# Fitting a helical minibinder to a DUF3617 protein

The site on this DUF3617 domain-containing protein from Ectothiorhodospira posed a problem of mixed chemistry. Its strands and loops presented methionines, prolines and other nonpolar side chains alongside acidic ones, so a binder had to cover greasy surface while accommodating charges that prefer water.

Target sequence: MRIRPLILTAAVALLLPLGVQADELDIQPGQWEFTNVTSVEGDTPFPEQTHTSTECITAEDVARGPDFLQVEENCEVSNMDMTSSSMTYDMVCVEDGMEVDMRAELQFMGDRMEGHMTANLESPMGPLVMRTDITGERIGECE

Starting binder, 63 residues: PSEEEKEKMGKVVKIMFKMLGLNLEKQKEWVKAFTIFFKMKGLSPEEVEEQTEVAKEVVKEMQ

This is the structural model for those sequences.
């Protein structure tokens, strides 16, 4: 499959610029496993879709701060609010001229993270809302 | 539905396909899901048939 199905995989480590004071995210560097459960809100024939991925998060990644999000070129982040244990933000992605408006709410607990993202899309059938529930767990050292 | 609305619906299908991570190779399953979805949104039988064919073309182009 040549299509990148998971826009949300970019919600991993942040780093801060040198000399900028901000809280460092409570994320332990290492090998992480992320599980995304995506569903359509409302009455729907689509079953929940689960996708699991792994990533190596380095100490450099954690130190990057807000730039930690690996946002695709077709997306822009705004309204970022971050503490050492939480991150909330809006994101607008444009796919084939269609805007997908997203809101993310994430919490970090050292060796675990959890949160969700909602995506809103206007369609000829009315507003469409999709939700992804995210969990992450540090599973060891990077390879 | 207008030609503009049909085009927009195709883009919606593409976005849904990507975000849900549906399996391109399991066409029977995702076609059935979209067909039911369109019916639940109140499309007429003719609109459901038309939009289902648009969905097939859109997914074919994603390859």
């Amino acid at each position: 499959m040549r299509i990148r199905p998971l826009i949300l995989t970019a919600a991993v480590a942040l780093l801060l610029p040198l000399g900028v004071q901000a809280d460092e995210l409570d994320i332990q560097p290492g090998q992480w496993e992320f599980t995304n459960v995506t569903s359509v809100e409302g009455d729907t024939p689509f079953p929940e879709q689960t996708h699991t991925s792994t990533e190596c998060i380095t100490a450099e990644d954690v130190a990057r701060g807000p730039d930690f999000l690996q946002v695709e070129e077709n997306c822009e982040v705004s309204n970022m609010d971050m503490t050492s244990s939480s991150m909330t933000y809006d994101m607008v992605c444009v796919e084939d001229g269609m805007e997908v408006d997203m809101r993310a709410e994430l919490q970090f607990m050292g060796d675990r993270m959890e949160g969700h993202m909602t995506a809103n899309l206007e369609s000829p059938m009315g507003p469409l809302v999709m939700r992804t529930d995210i969990t992450g767990e540090r599973i060891g050292e990077c390879e | 539905p207008s030609e503009e609305e049909k085009e927009k619906m195709g883009k919606v299908v593409k976005i849904m396909f990507k975000m849900l991570g549906l399996n391109l190779e399991k066409q029977k399953e995702w076609v059935k899901a979209f067909t039911i979805f369109f019916k639940m949104k109140g499309l007429s039988p003719e609109e459901v048939e038309e939009q289902t064919e648009v969905a097939k073309e859109v997914v074919k182009e994603m390859q």

Every structure and outcome here reflects a computed picture of the interface, and none was measured at the bench.

In the starting model, the binder's first helix ran from the target's Pro124 and Asp96 toward the strand holding Thr38 and Val40. Its second helix lay against the target loops bearing Pro45, Phe46 and Met125. Each mutant was made from, and compared with, the working design, meaning the best sequence up to that point.

## I36E

Replacing Ile36 of the second helix with glutamate was predicted to improve binding. Both side chains rested against the target's Pro45, so the contacts did not explain the gain. Possibly the position was exposed enough for glutamate to touch the proline with its methylenes while keeping its charge in water. I36E was carried forward.

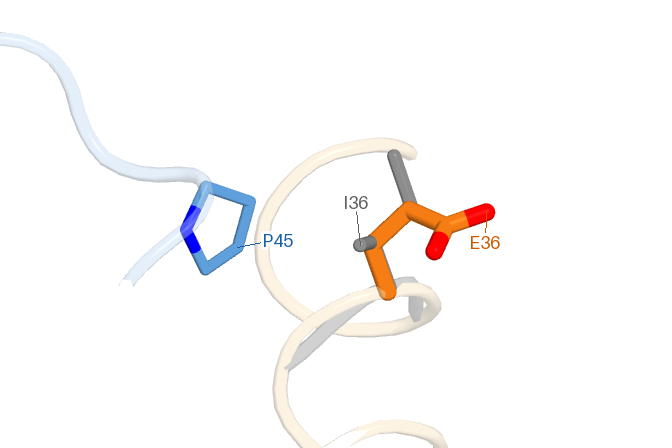
I36E beside the target's Pro45, with the old side chain in gray, the new one in orange and the target in blue. The close-ups each come from a single predicted structure, whose polar contacts are dashed; the text counts only contacts that most of the models share.

## L22F

Phenylalanine at binder loop position 22 was predicted to impair binding severely. Leucine had touched the target's Phe46 and Gln49, whereas the ring reached only Gln49. The larger, flatter side chain apparently could not fit beside Phe46, and Leu22 stayed.

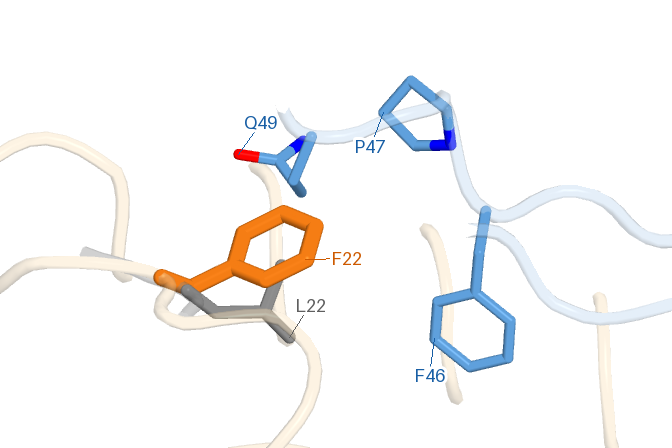
L22F with the target's Phe46, Pro47 and Gln49.

## K41F

K41F, in the second helix, greatly impaired predicted binding. Lysine had lain against the target's Met125, and phenylalanine reached Pro124 as well. Elsewhere, however, the binder's Leu20 left the target's Ser39, Val40 and Phe46 and met Met130. The local gain may have come at the cost of the fit across the interface.

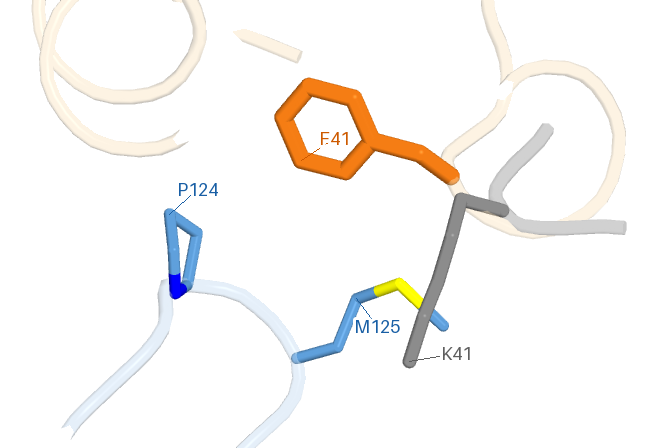
K41F near the target's Pro124 and Met125, with the old binder laid onto the new pose.

## K11N

Asparagine in place of Lys11 left predicted binding about the same. This first-helix position kept its hydrogen bond to the backbone of the target's Asp96 and its contact with Asp96 and Met98. The positive charge therefore seemed dispensable, although the working design retained lysine.

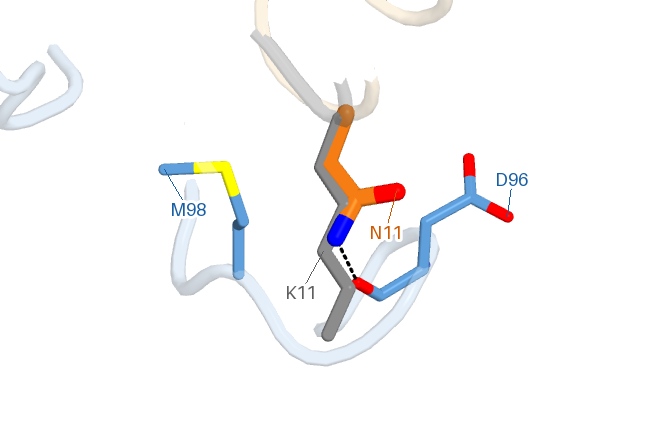
K11N alongside the target's Asp96 and Met98.

## L20H

At the end of the first helix, L20H was predicted to impair binding sharply. Leucine had nestled among the target's Thr38, Ser39, Val40, Phe46 and Gln49, with a backbone hydrogen bond to His51. Histidine bonded to the backbone of the target's Pro47 but gave up Val40, Phe46 and His51. The new polar interaction was probably a poor exchange for that nonpolar fit.

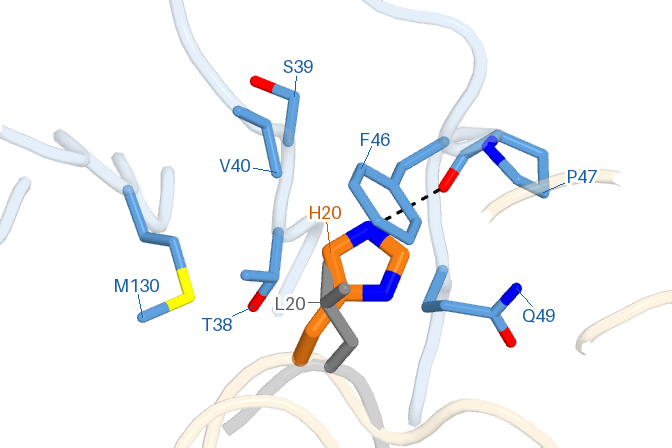
L20H among the target's Thr38, Ser39, Val40, Phe46, Pro47 and Gln49.

## F37L

Trimming the second helix's Phe37 to leucine was predicted to improve binding. Leucine kept the target's Pro45, Phe46 and Met125 within reach and let go of Leu128. Meanwhile the binder's Trp30 gained contact with the target's Phe46 and Pro47, and the binder's Ala33 with Pro45, although a salt bridge from the binder's Lys18 to the target's Glu95 disappeared. The smaller side chain may have let the helix settle more closely along the Phe46 loop. F37L joined I36E in the working design.

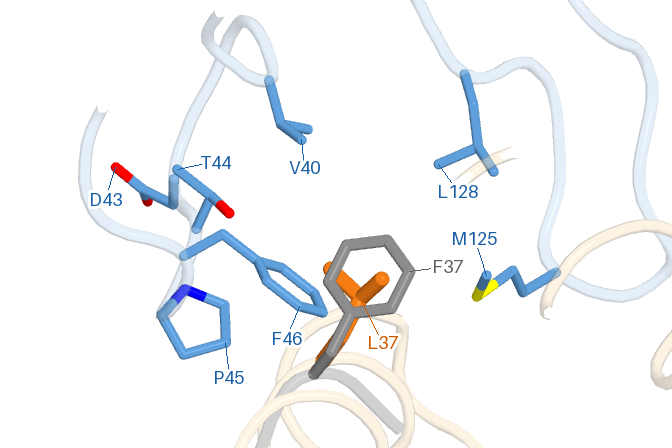
F37L with target residues including Pro45, Phe46, Met125 and Leu128.

## I15K

Lysine at first-helix position 15 was predicted to impair binding drastically. Isoleucine had sat against the target's Glu95, Met98, Val100 and Leu121. The mutant could not be placed reliably on the target, so there were no new contacts to interpret. A long cationic side chain may have suited this patch poorly, despite the nearby acid.

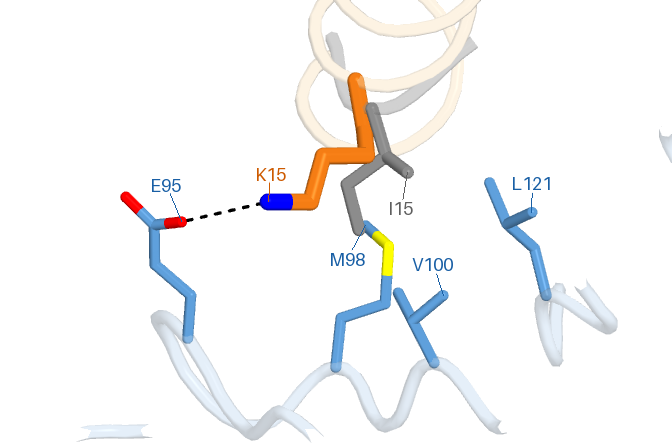
I15K with the target's Glu95, Met98, Val100 and Leu121.

## M19F

M19F made little difference to predicted binding. From the first helix, methionine had reached the target's Ile7, Ala119 and Met130, of which phenylalanine kept only Met130. New contacts elsewhere, including one from the binder's Trp30 to the target's Val40, may have offset the losses. Met19 was retained.

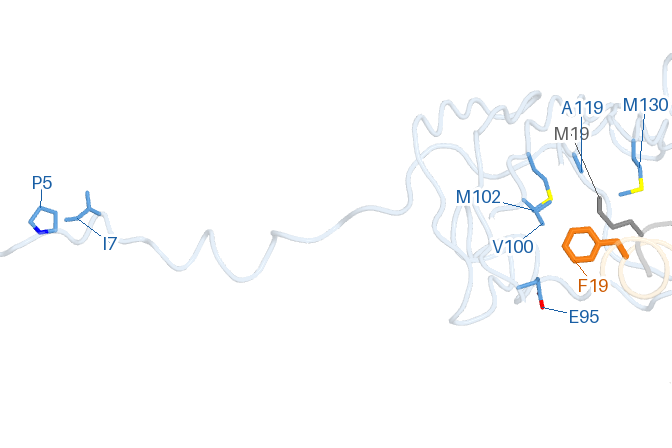
M19F amid target residues including Ile7, Ala119 and Met130.

## F38H

Predicted binding was badly impaired when the second helix's Phe38 became histidine. The phenyl ring had leaned on the target's Met125, but histidine found no stable partner. The binder shifted, and its Gly21 lost a backbone hydrogen bond to the target's His51. A smaller, more polar ring seemed unable to hold the original arrangement.

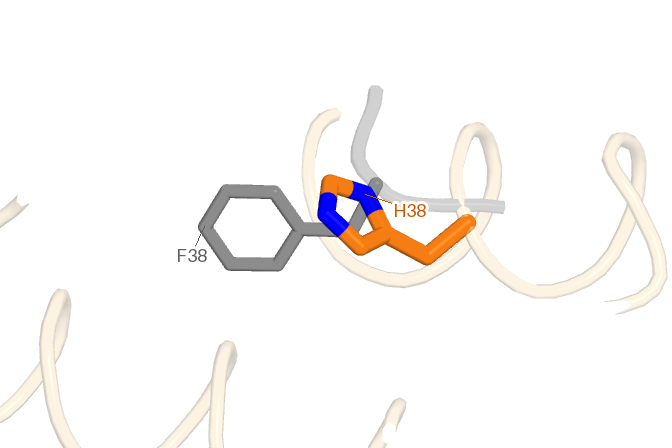
F38H, with the old binder laid onto the new pose and no target residue near enough to draw.

## L20W

Enlarging the binder's Leu20 to tryptophan was predicted to impair binding heavily. The indole touched the target's Thr38, Val40 and Met130, but contact with Ser39, Phe46 and Gln49 was gone. Binder positions 20 and 21 also lost their backbone hydrogen bonds to the target's His51, which suggested that the bulk displaced the end of the helix.

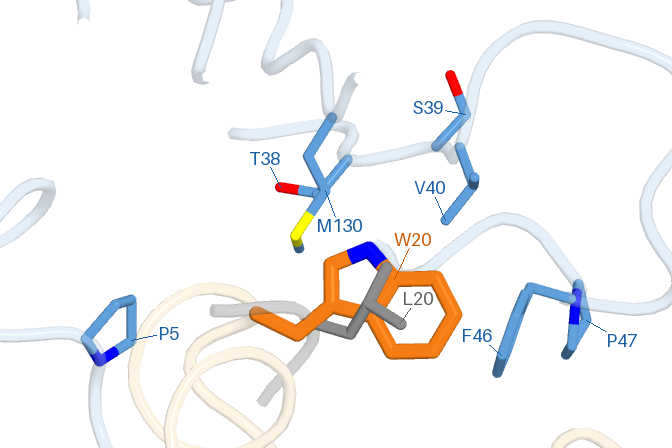
L20W with target residues including Thr38, Val40, Phe46 and Met130.

## M9L

The first-helix substitution M9L was predicted to impair binding. Leucine met the target's Pro124 and Met125, as methionine had. However, the binder's Met16 parted from the target's Leu128, and the binder's Leu37 from Met125. Flexible, unbranched methionine may have left its neighbours more room to fit.

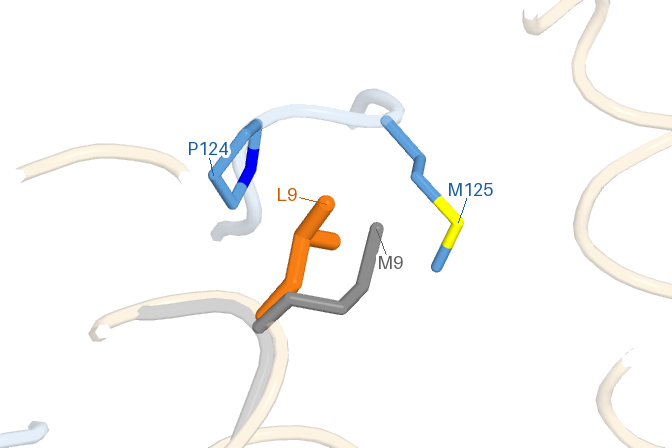
M9L next to the target's Pro124 and Met125.

## I15E

With glutamate at binder position 15, predicted binding was essentially unchanged. It kept isoleucine's contacts with the target's Glu95, Met98, Val100 and Leu121, despite bringing a like charge close to Glu95. The position thus did not seem to need a strictly nonpolar residue, and the contacts did not explain why glutamate was tolerated when lysine was not. Ile15 stayed.

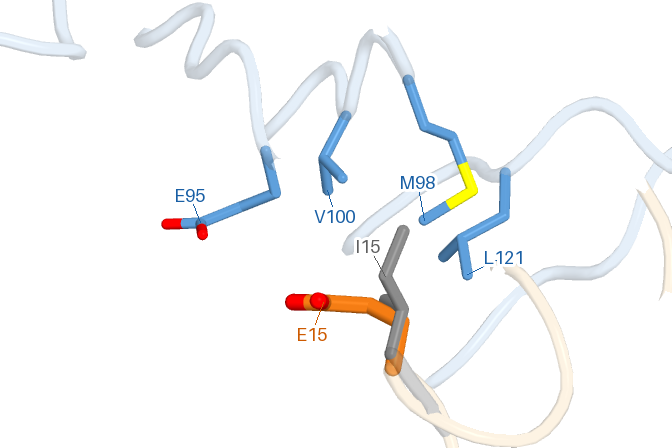
I15E against the target's Glu95, Met98, Val100 and Leu121.

## W30I

Exchanging Trp30 of the second helix for isoleucine strongly impaired predicted binding. Contact with the target's Phe46 and Pro47 persisted, but the binder's Leu22 lost the target's Phe46 and the binder's Leu20 lost Ser39. The large indole may have braced these leucines as well as touching the target.

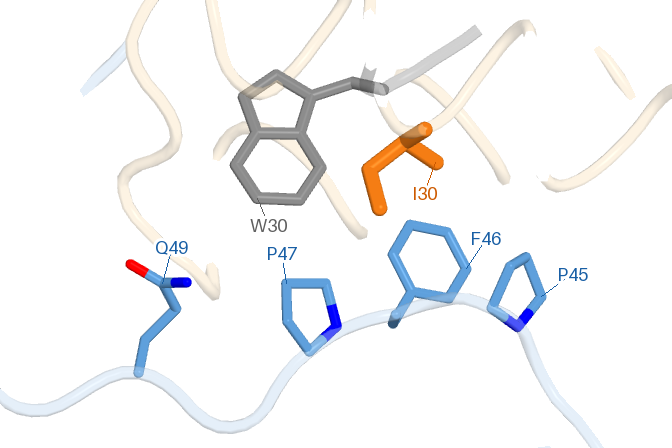
W30I near the target's Pro45, Phe46, Pro47 and Gln49.

## K11L

K11L was predicted to leave binding much as it was. Leucine still lay against the target's Asp96 and Met98, without lysine's hydrogen bond to the Asp96 backbone. Together with K11N, this suggested that neither the charge nor the bond was essential. The substitution was not adopted.

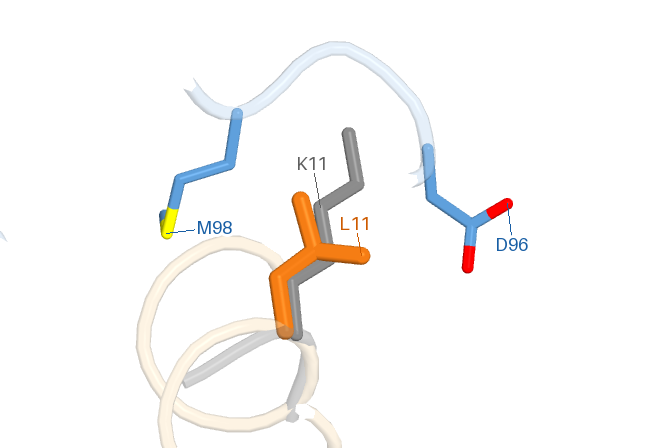
K11L beside the target's Asp96 and Met98.

## L20I

Isoleucine at binder position 20 was predicted to impair binding by a wide margin. It kept the target's Thr38 and Gln49 and added Met130, but lost Ser39, Val40, Phe46 and the backbone bond to His51. Because the isomers share size and greasiness, the position of the branch was the likely cause.

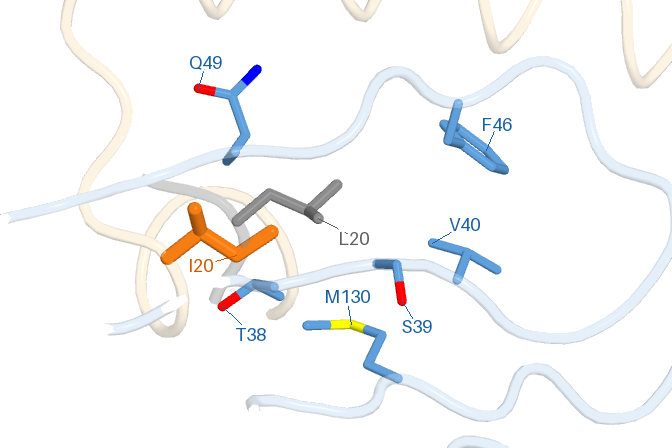
L20I among the target's Thr38, Ser39, Val40, Phe46, Gln49 and Met130.

## A33L

No appreciable change in predicted binding followed A33L in the second helix. Like alanine, leucine touched the target's Pro45 and Phe46, while the binder's Leu22 and Trp30 both lost Phe46. The extra bulk appeared only to redistribute contact around that ring, and Ala33 was kept.

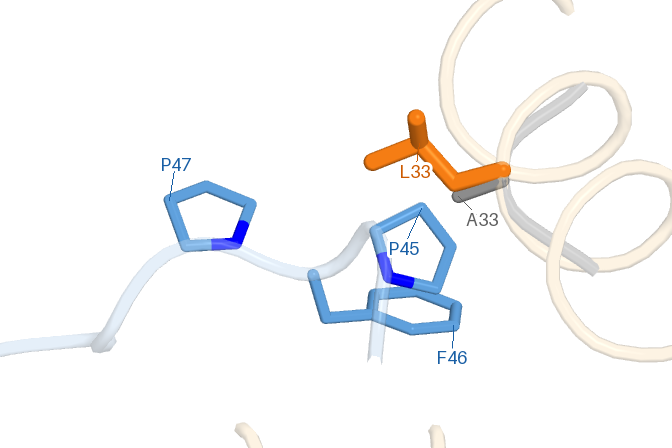
A33L with the target's Pro45, Phe46 and Pro47.

## L20S

Shrinking the binder's Leu20 to serine was predicted to impair binding greatly. Serine only grazed the target's Thr38, Gln49 and Met130, and leucine's contacts with Ser39, Val40, Phe46 and His51 were absent. A short polar side chain presumably could not fill the space.

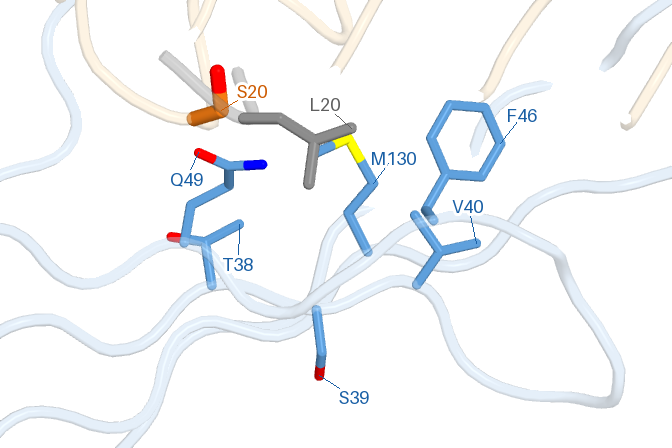
L20S facing the target's Thr38, Ser39, Val40, Phe46, Gln49 and Met130.

## F38V

Valine at binder position 38 severely impaired predicted binding. It still touched the target's Met125, but the binder's Val12 lost the target's Leu121, and the binder's Leu20 lost Ser39 and Val40. Since neither histidine nor valine could stand in, the position seemed to need both size and nonpolar character.

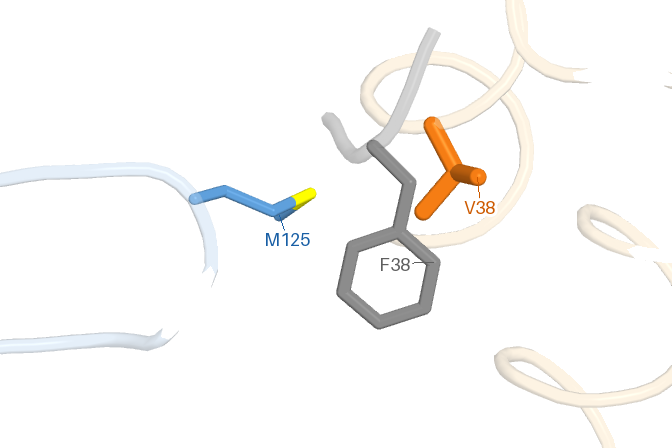
F38V beside the target's Met125.

## M40Y

M40Y, in the second helix, was predicted to impair binding. Tyrosine preserved methionine's contacts with the target's Asp43, Thr44 and Pro45 and added a hydrogen bond to the Asp43 backbone. However, the binder's Ala33 and Leu37 both came away from Pro45, so the rigid ring may have pried the helix from this loop.

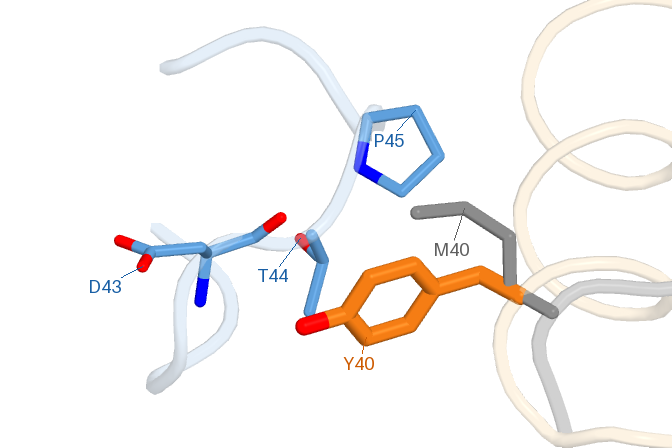
M40Y along the target's Asp43, Thr44 and Pro45.

## The final design, I36E/F37L

The best design carried I36E/F37L. It was predicted to bind far better than the starting sequence, and its interface was modelled with confidence.

Final binder: PSEEEKEKMGKVVKIMFKMLGLNLEKQKEWVKAFTELFKMKGLSPEEVEEQTEVAKEVVKEMQ

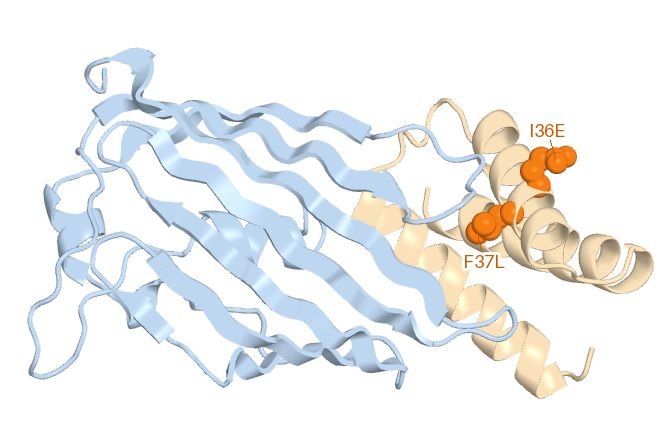
The final complex, with the target in pale blue, the binder in pale orange and the side chains changed by I36E/F37L as orange spheres.

## What this target wants from a binder

The predictions favored a closely fitted nonpolar cluster around the target's Phe46. Binder position 20 needed leucine among the residues tried: histidine, tryptophan, isoleucine and serine each lost the target's Phe46 and the backbone bond to His51. Leucine was also preferred at binder position 22, and tryptophan at 30. Along the same target loop, the binder did better with leucine than phenylalanine at 37, glutamate than isoleucine at 36, and methionine than tyrosine at 40.

Around the target's Met125, the predictions favored a flexible methionine at binder position 9, a large nonpolar ring at 38, and lysine over phenylalanine at 41. Binder positions 11, 19 and 33 tolerated the substitutions tried without benefiting, and position 15 accepted isoleucine or glutamate but not lysine.

The changes to avoid, by these predictions, were reshaping the binder's Leu20, shrinking its Trp30 or Phe38, and adding aromatic rings at 22, 40 or 41. An extra contact or hydrogen bond at the substituted residue was a poor guide to predicted binding when the fit loosened elsewhere.